Side-chain swaps in an antibody against a molybdopterin synthase subunit

The target was the sulfur carrier subunit of molybdopterin synthase from Gammaproteobacteria. Its site combined a strand and its flanking loops with neighbouring helices. The binder was a 223-residue antibody Fv, numbered here sequentially along each chain.

Target sequence: MIKVFFFAQIREMTGVSSLNVLEKHADIASLIISLSQIGDNWKIAFSSSKLLVAVNHTLVSKNHPLNSGDEVAFFPPVTGG

Starting design: VH: QVQLQESGPGLVKPSETLSLTCTVSGFSITIYHVHWVRQAPGKGLEWLGVIYNFGIEIYNTPFTSRLTISVDTSKNQFSLKLSSVTAADTAVYYCARHDGLGFDHWGQGTLVTVSS VL: EIVLTQSPDFQSVTPKEKVTITCRASQSVSSKLHWYQQKPDQSPKLLIKHASTLASGIPSRFSGSGSGTDFTLTINSLEAEDAATYYCQQTFLHPWTFGQGTKLEIK

All structures and binding outcomes here were computed, and none was measured.

At the start, heavy-chain G55 and E57 in CDR-H2 formed backbone hydrogen bonds with target L22 and N20. Heavy-chain Y52, F54, I56 and I58 covered a largely nonpolar target surface around L19 and I38. Light-chain K32 formed a salt bridge with target D40, while light-chain F92, L93 and H94 in CDR-L3 met target T14 to V16, N41 and W42.

The first mutant swapped G to K at heavy-chain position 55, which kept predicted affinity at the starting baseline. Lysine retained the backbone bond to target L22 and added a salt bridge to target E23 and a hydrogen bond to target S34. However, the pose shifted and heavy-chain I56 lost contact with target V21, S34 and L35, perhaps cancelling the gains. Glycine stayed.

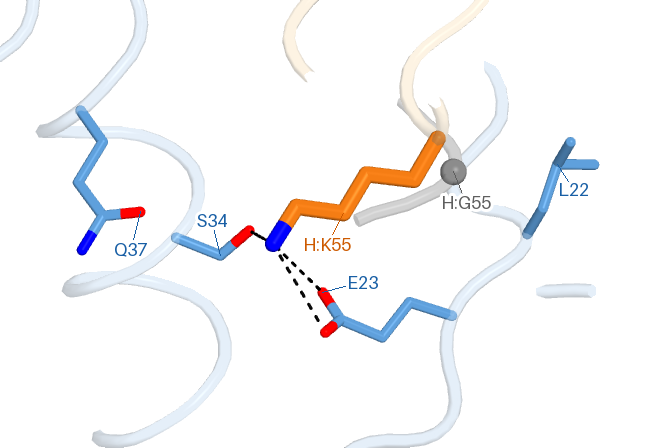
Heavy-chain G to K at position 55 near target L22, E23, S34 and Q37, with the old residue gray, the new orange and the target blue. Dashes in these pictures mark polar contacts in a single prediction; the discussion ignores those that don't recur across predictions.

When E to L at heavy-chain position 57 was introduced, the predicted complex was far tighter. Both residues bonded to the backbone of target N20 and rested against target L22. Leucine probably suited that nonpolar neighbour better than a carboxylate, which is costly to shield from water. This became the best design so far.

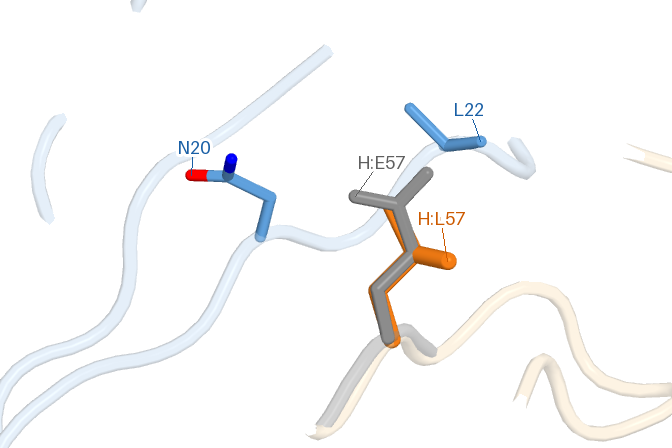
Heavy-chain E to L at position 57, with target N20 and L22.

For the mutant with Y to D at heavy-chain position 52, predicted affinity declined sharply. Tyrosine had lain against target I38, a surface that a short, charged side chain would probably cover poorly. The mutant could not be placed reliably on the target, so its contacts were unknown. Tyrosine was retained.

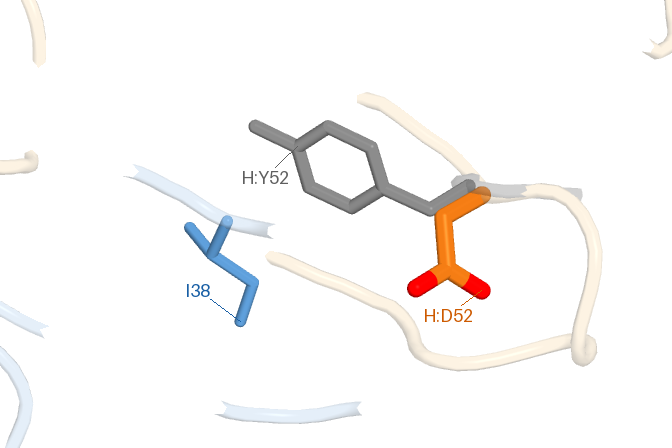
Heavy-chain Y to D at position 52, overlaid on the earlier pose beside target I38.

Against the best design so far, F to Y at heavy-chain position 54 left predicted affinity about level. Phenylalanine had touched target S34, Q37 and I38, whereas tyrosine kept only S34, suggesting that the other contacts contributed little. The swap was not kept.

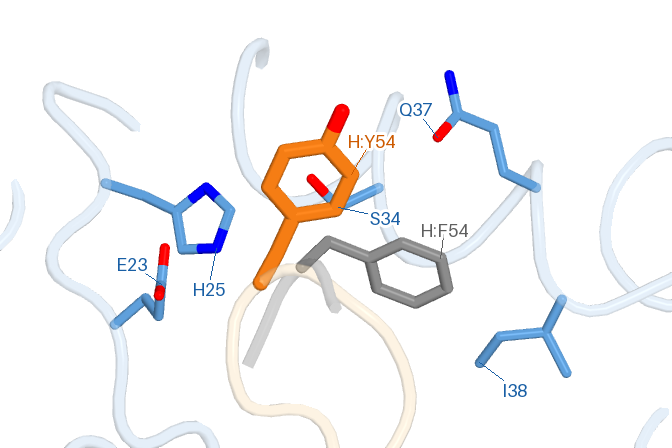
Heavy-chain F to Y at position 54, near target S34, Q37 and I38.

When Y to N at heavy-chain position 52 was introduced, the modelled complex was far weaker. Asparagine only grazed target I38, and heavy-chain I58 lost its packing with target L19 and W42. Since a neutral replacement had now failed along with a charged one, the missing ring seemed the likelier cause. Tyrosine again stayed.

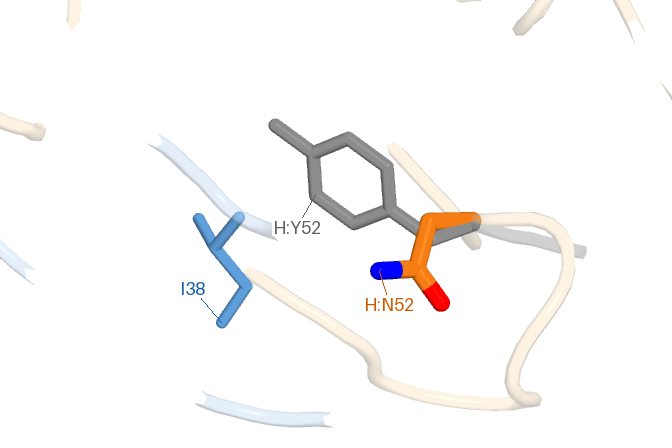
Heavy-chain Y to N at position 52, with target I38.

For the mutant combining D to N at heavy-chain position 99 with K to V at light-chain position 32, computed affinity fell steeply. The aspartate had made no consistent target contact, while the lysine had paired with target D40, which valine cannot do. No reliable pose emerged, and the two effects could not be separated. Both swaps were dropped.

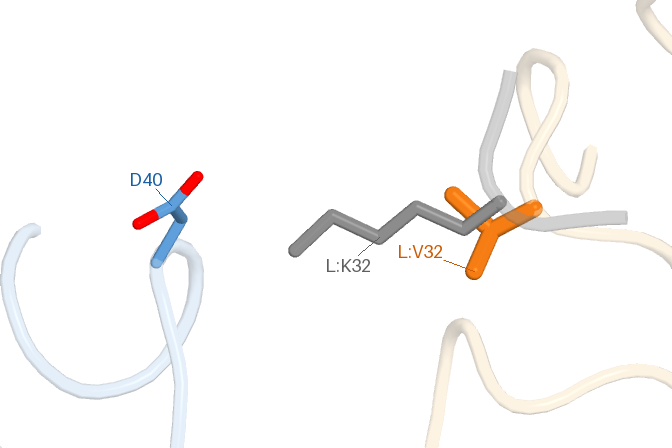
Light-chain K to V at position 32, with target D40.

Relative to the best design so far, L to D at light-chain position 93 lowered predicted affinity. Leucine had covered target T14 and G15, but aspartate reached only G15. The pose shifted and, despite some new contacts, lost the salt bridge to target D40 and the packing of heavy-chain I58 against target W42. Those losses may explain the decline, and leucine stayed.

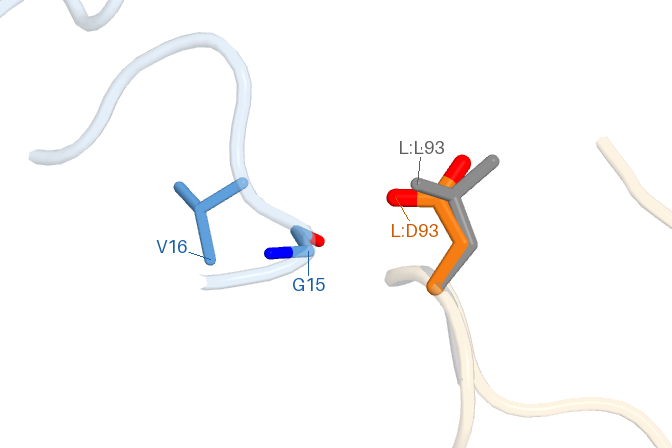
Light-chain L to D at position 93 near target G15 and V16, with the old binder overlaid on the new pose.

When H to E at heavy-chain position 98 was introduced, the predicted complex was tighter. Neither residue at this CDR-H3 position consistently touched the target, so the effect was probably indirect. Heavy-chain N53 and F54 gained backbone hydrogen bonds to target K24 and H25, respectively, and heavy-chain L57 settled against target N20. The swap was carried forward alongside that leucine.

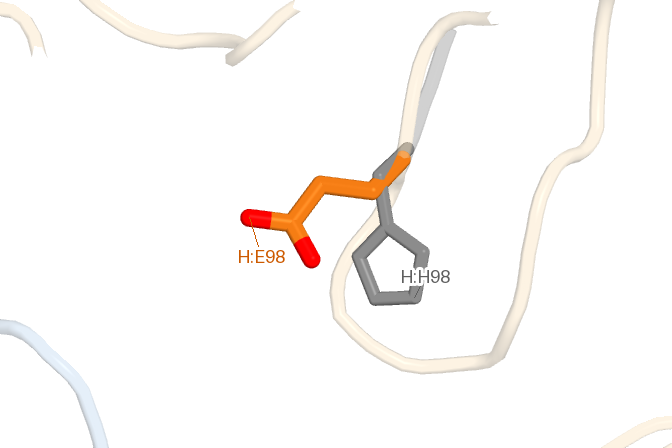
Heavy-chain H to E at position 98, with no target residue near enough to draw.

For the mutant pairing I to L at heavy-chain position 29 with K to V at light-chain position 32, predicted affinity declined greatly. Heavy-chain position 29 made no lasting target contact either way, while valine removed the salt bridge to target D40. Two poor mutants now shared this valine, implicating the lost charge pair, although it was never tested alone. Neither swap was kept.

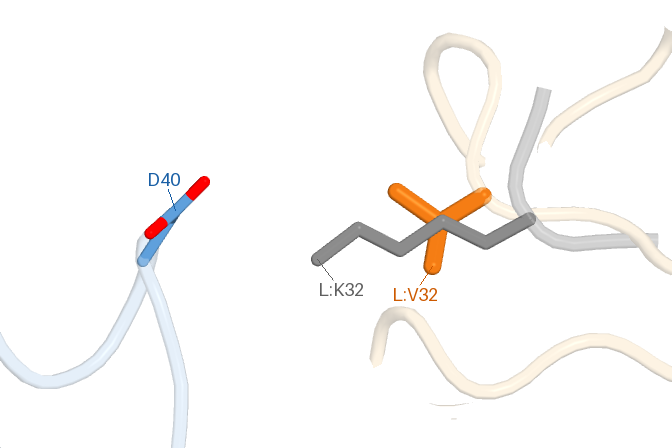
Light-chain K to V at position 32, beside target D40.

Compared with the best design so far, G to Y at heavy-chain position 55 plus I to L at heavy-chain position 58 lowered computed affinity. Tyrosine kept the backbone bond to target L22, packed against target L22, K24, H25 and S34, and hydrogen-bonded to the last two. Leucine traded target I38 and W42 for V16. The recently gained backbone bonds to target K24 and H25 disappeared, possibly because the loop adjusted to the ring. Both swaps were discarded.

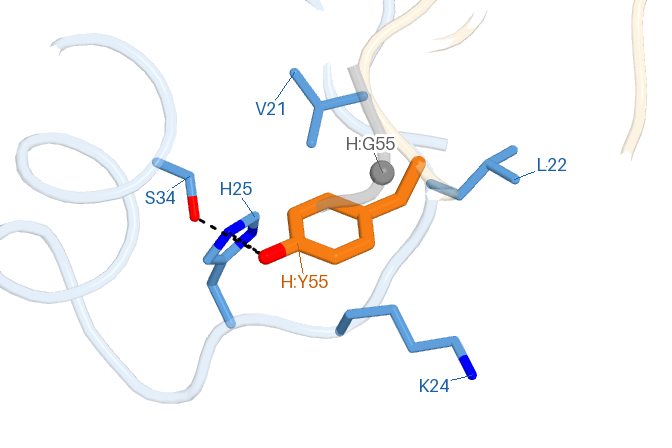
Heavy-chain G to Y at position 55, among target L22, K24, H25 and S34.

When L to R at light-chain position 93 was introduced, the modelled complex was weaker. Arginine preserved the contacts with target T14 and G15 and added a hydrogen bond to the backbone of target E12, while heavy-chain L57 lost its packing against target N20. This position seemed to disfavor either charge, and leucine remained.

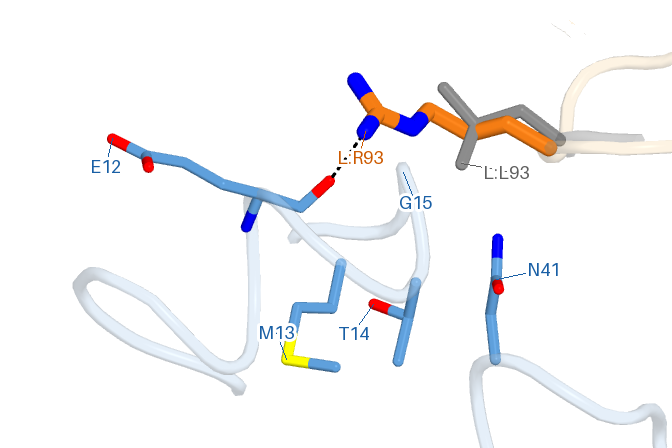
Light-chain L to R at position 93, near target E12, T14 and G15.

For the mutant with only I to L at heavy-chain position 58, predicted affinity held steady. Leucine again kept target L19 and exchanged target I38 and W42 for V16. That tolerance pointed to the tyrosine at heavy-chain position 55, alone or in combination, as the liability in the earlier pair. Isoleucine stayed.

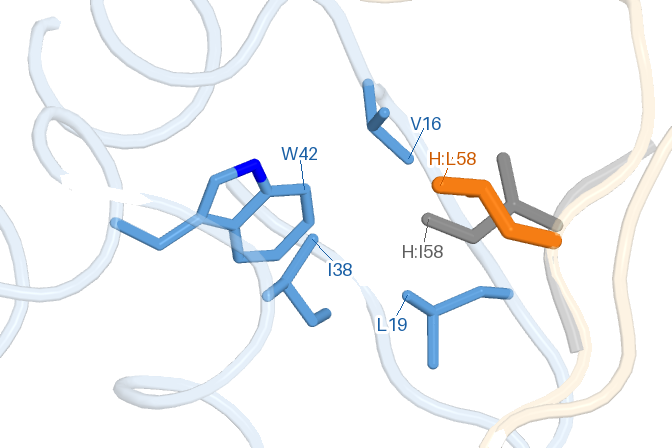
Heavy-chain I to L at position 58, with target V16, L19, I38 and W42.

With the best design so far as the baseline, F to H at heavy-chain position 54 plus H to Y at light-chain position 94 reduced predicted affinity. The new histidine touched target H25 and S34 but lost the backbone bond to H25 and the packing with target Q37 and I38. The tyrosine turned glancing contacts into a backbone bond with target T14 and packing against target V16, I38 and W42. Neither swap could be blamed alone, and both were dropped.

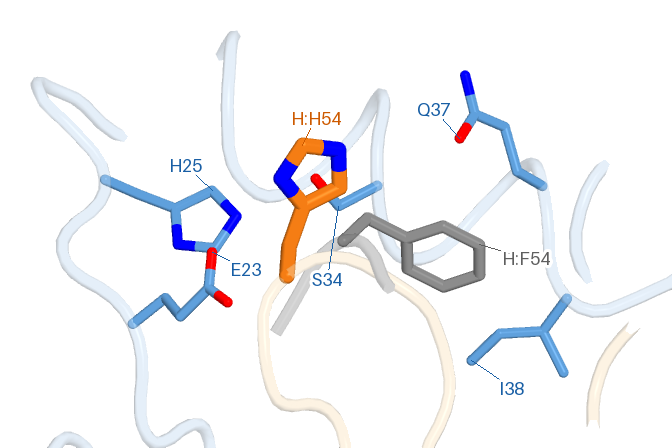
Heavy-chain F to H at position 54, near target H25, S34, Q37 and I38.

When I to S at heavy-chain position 31 and N to Y at heavy-chain position 53 were introduced together, the predicted complex was tighter. Position 31 had no persistent target contact before or after. Tyrosine gave up the backbone bond to target K24 and only brushed target K24 and Q37. Elsewhere, light-chain H94 gained packing with target W42, and heavy-chain I58 exchanged target I38 for V16. These contacts did not clearly explain the gain. Both swaps were carried forward.

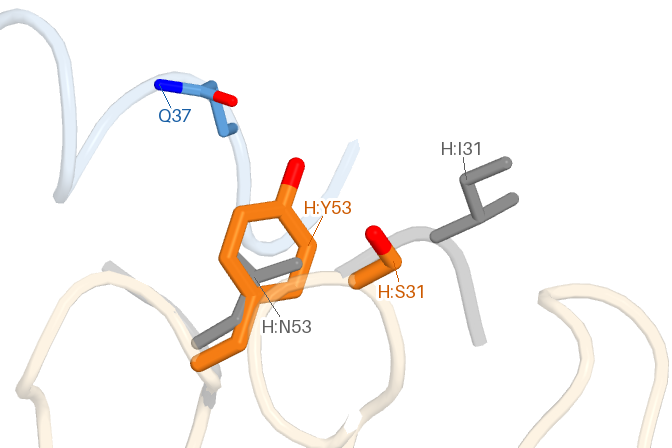
Heavy-chain N to Y at position 53 and I to S at position 31, with target Q37.

For the mutant with L to K at heavy-chain position 57, computed affinity dropped sharply. Leucine had packed against target M1, N20 and L22, whereas lysine kept only the L22 contact and the backbone bond to N20. With glutamate and lysine both far behind leucine, this spot appeared to prefer an uncharged, hydrophobic side chain. Leucine stayed.

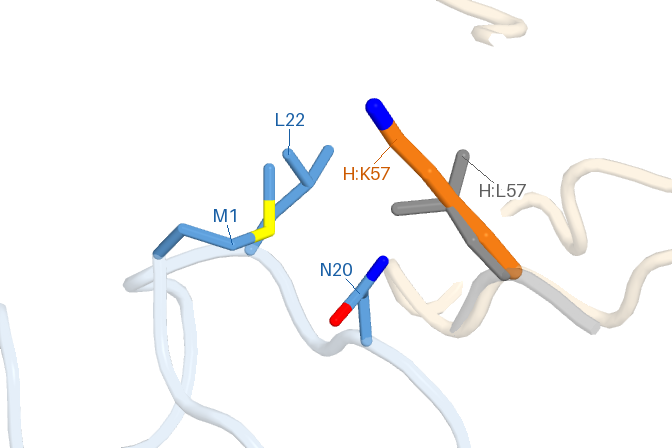
Heavy-chain L to K at position 57, with target M1, N20 and L22.

Against the best design so far, F to T at light-chain position 92 kept predicted affinity at baseline. Both residues hydrogen-bonded to target N41 through the backbone, which probably made the ring dispensable. The swap was not adopted.

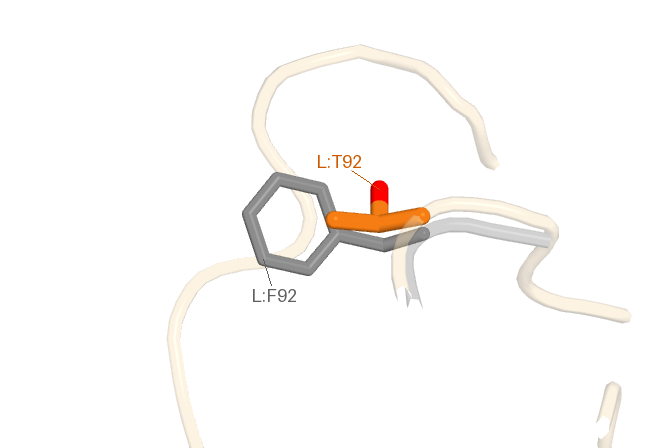
Light-chain F to T at position 92, with no target residue near enough to draw.

When L to M at light-chain position 93 was introduced, the modelled complex was about as tight as before. Methionine kept target G15 but not T14, and light-chain F92 lost its bond to target N41. Staying nonpolar here apparently mattered more than those particular contacts. Leucine was retained.

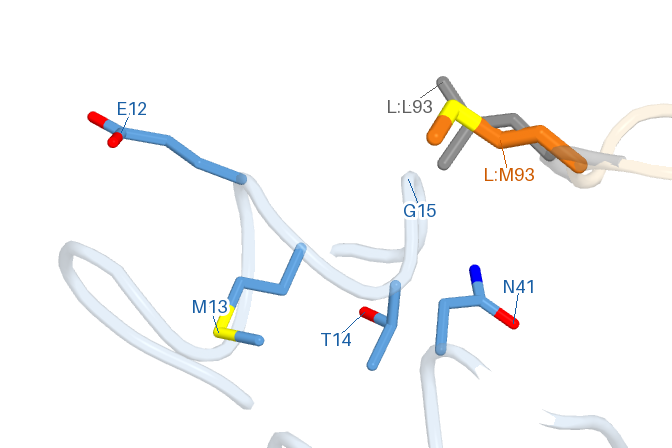
Light-chain L to M at position 93, near target T14, G15 and N41.

For the mutant with F to S at heavy-chain position 54, predicted affinity held steady. Phenylalanine's backbone bond to target H25 and packing with target S34, Q37 and I38 gave way to faint contacts with target K24, H25 and S34. The ring thus seemed less important than its contacts implied. The swap was not kept.

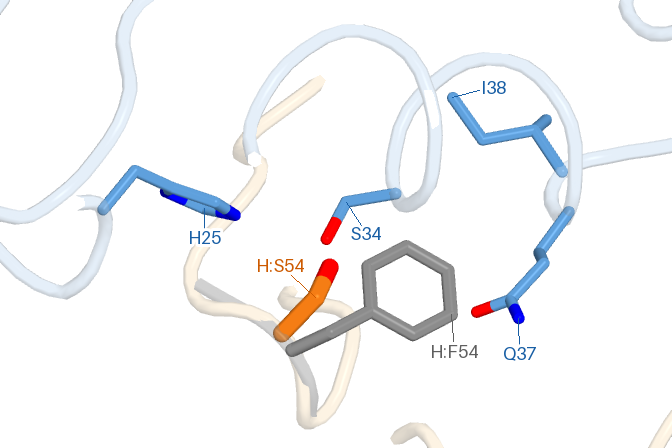
Heavy-chain F to S at position 54, near target H25, S34, Q37 and I38.

The best design overall carried four heavy-chain swaps: I to S at position 31, N to Y at position 53, E to L at position 57 and H to E at position 98. It was predicted to bind far better than the starting design, with a confidently modelled interface.

Final design: VH: QVQLQESGPGLVKPSETLSLTCTVSGFSITSYHVHWVRQAPGKGLEWLGVIYYFGILIYNTPFTSRLTISVDTSKNQFSLKLSSVTAADTAVYYCAREDGLGFDHWGQGTLVTVSS VL: EIVLTQSPDFQSVTPKEKVTITCRASQSVSSKLHWYQQKPDQSPKLLIKHASTLASGIPSRFSGSGSGTDFTLTINSLEAEDAATYYCQQTFLHPWTFGQGTKLEIK

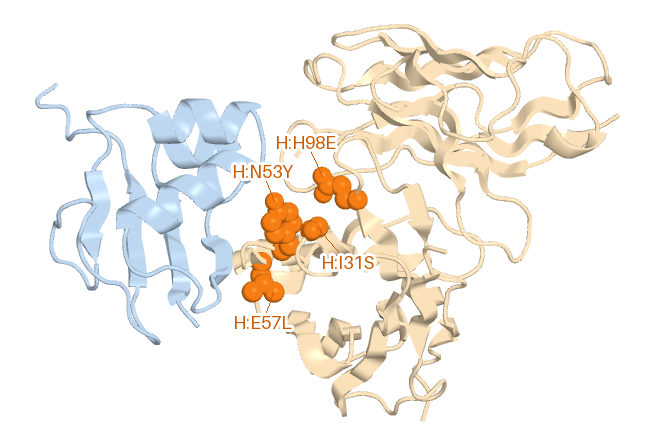
The final complex, with the target pale blue, the binder pale orange and the changed side chains as orange spheres.

Overall, the predictions favored a CDR-H2 that paired its backbone with target N20 and L22 and covered the adjacent nonpolar surface. The clearest heavy-chain preferences were tyrosine at 52 against target I38 and leucine at 57 against target M1, N20 and L22. Heavy-chain I56, never varied, and an aliphatic residue at 58 completed the packing around target L19. Heavy-chain E98 and the S31 and Y53 pair helped with little direct contact. On the light chain, the predictions favored a nonpolar residue at 93 and probably lysine at 32 opposite target D40, with H94 resting against target V16 and W42.

Heavy-chain position 54 and light-chain position 92 tolerated small polar residues. The predictions argued against such residues at heavy-chain 52, against either charge at heavy-chain 57 or light-chain 93, and probably against a bulky ring at heavy-chain 55, even one that added contacts.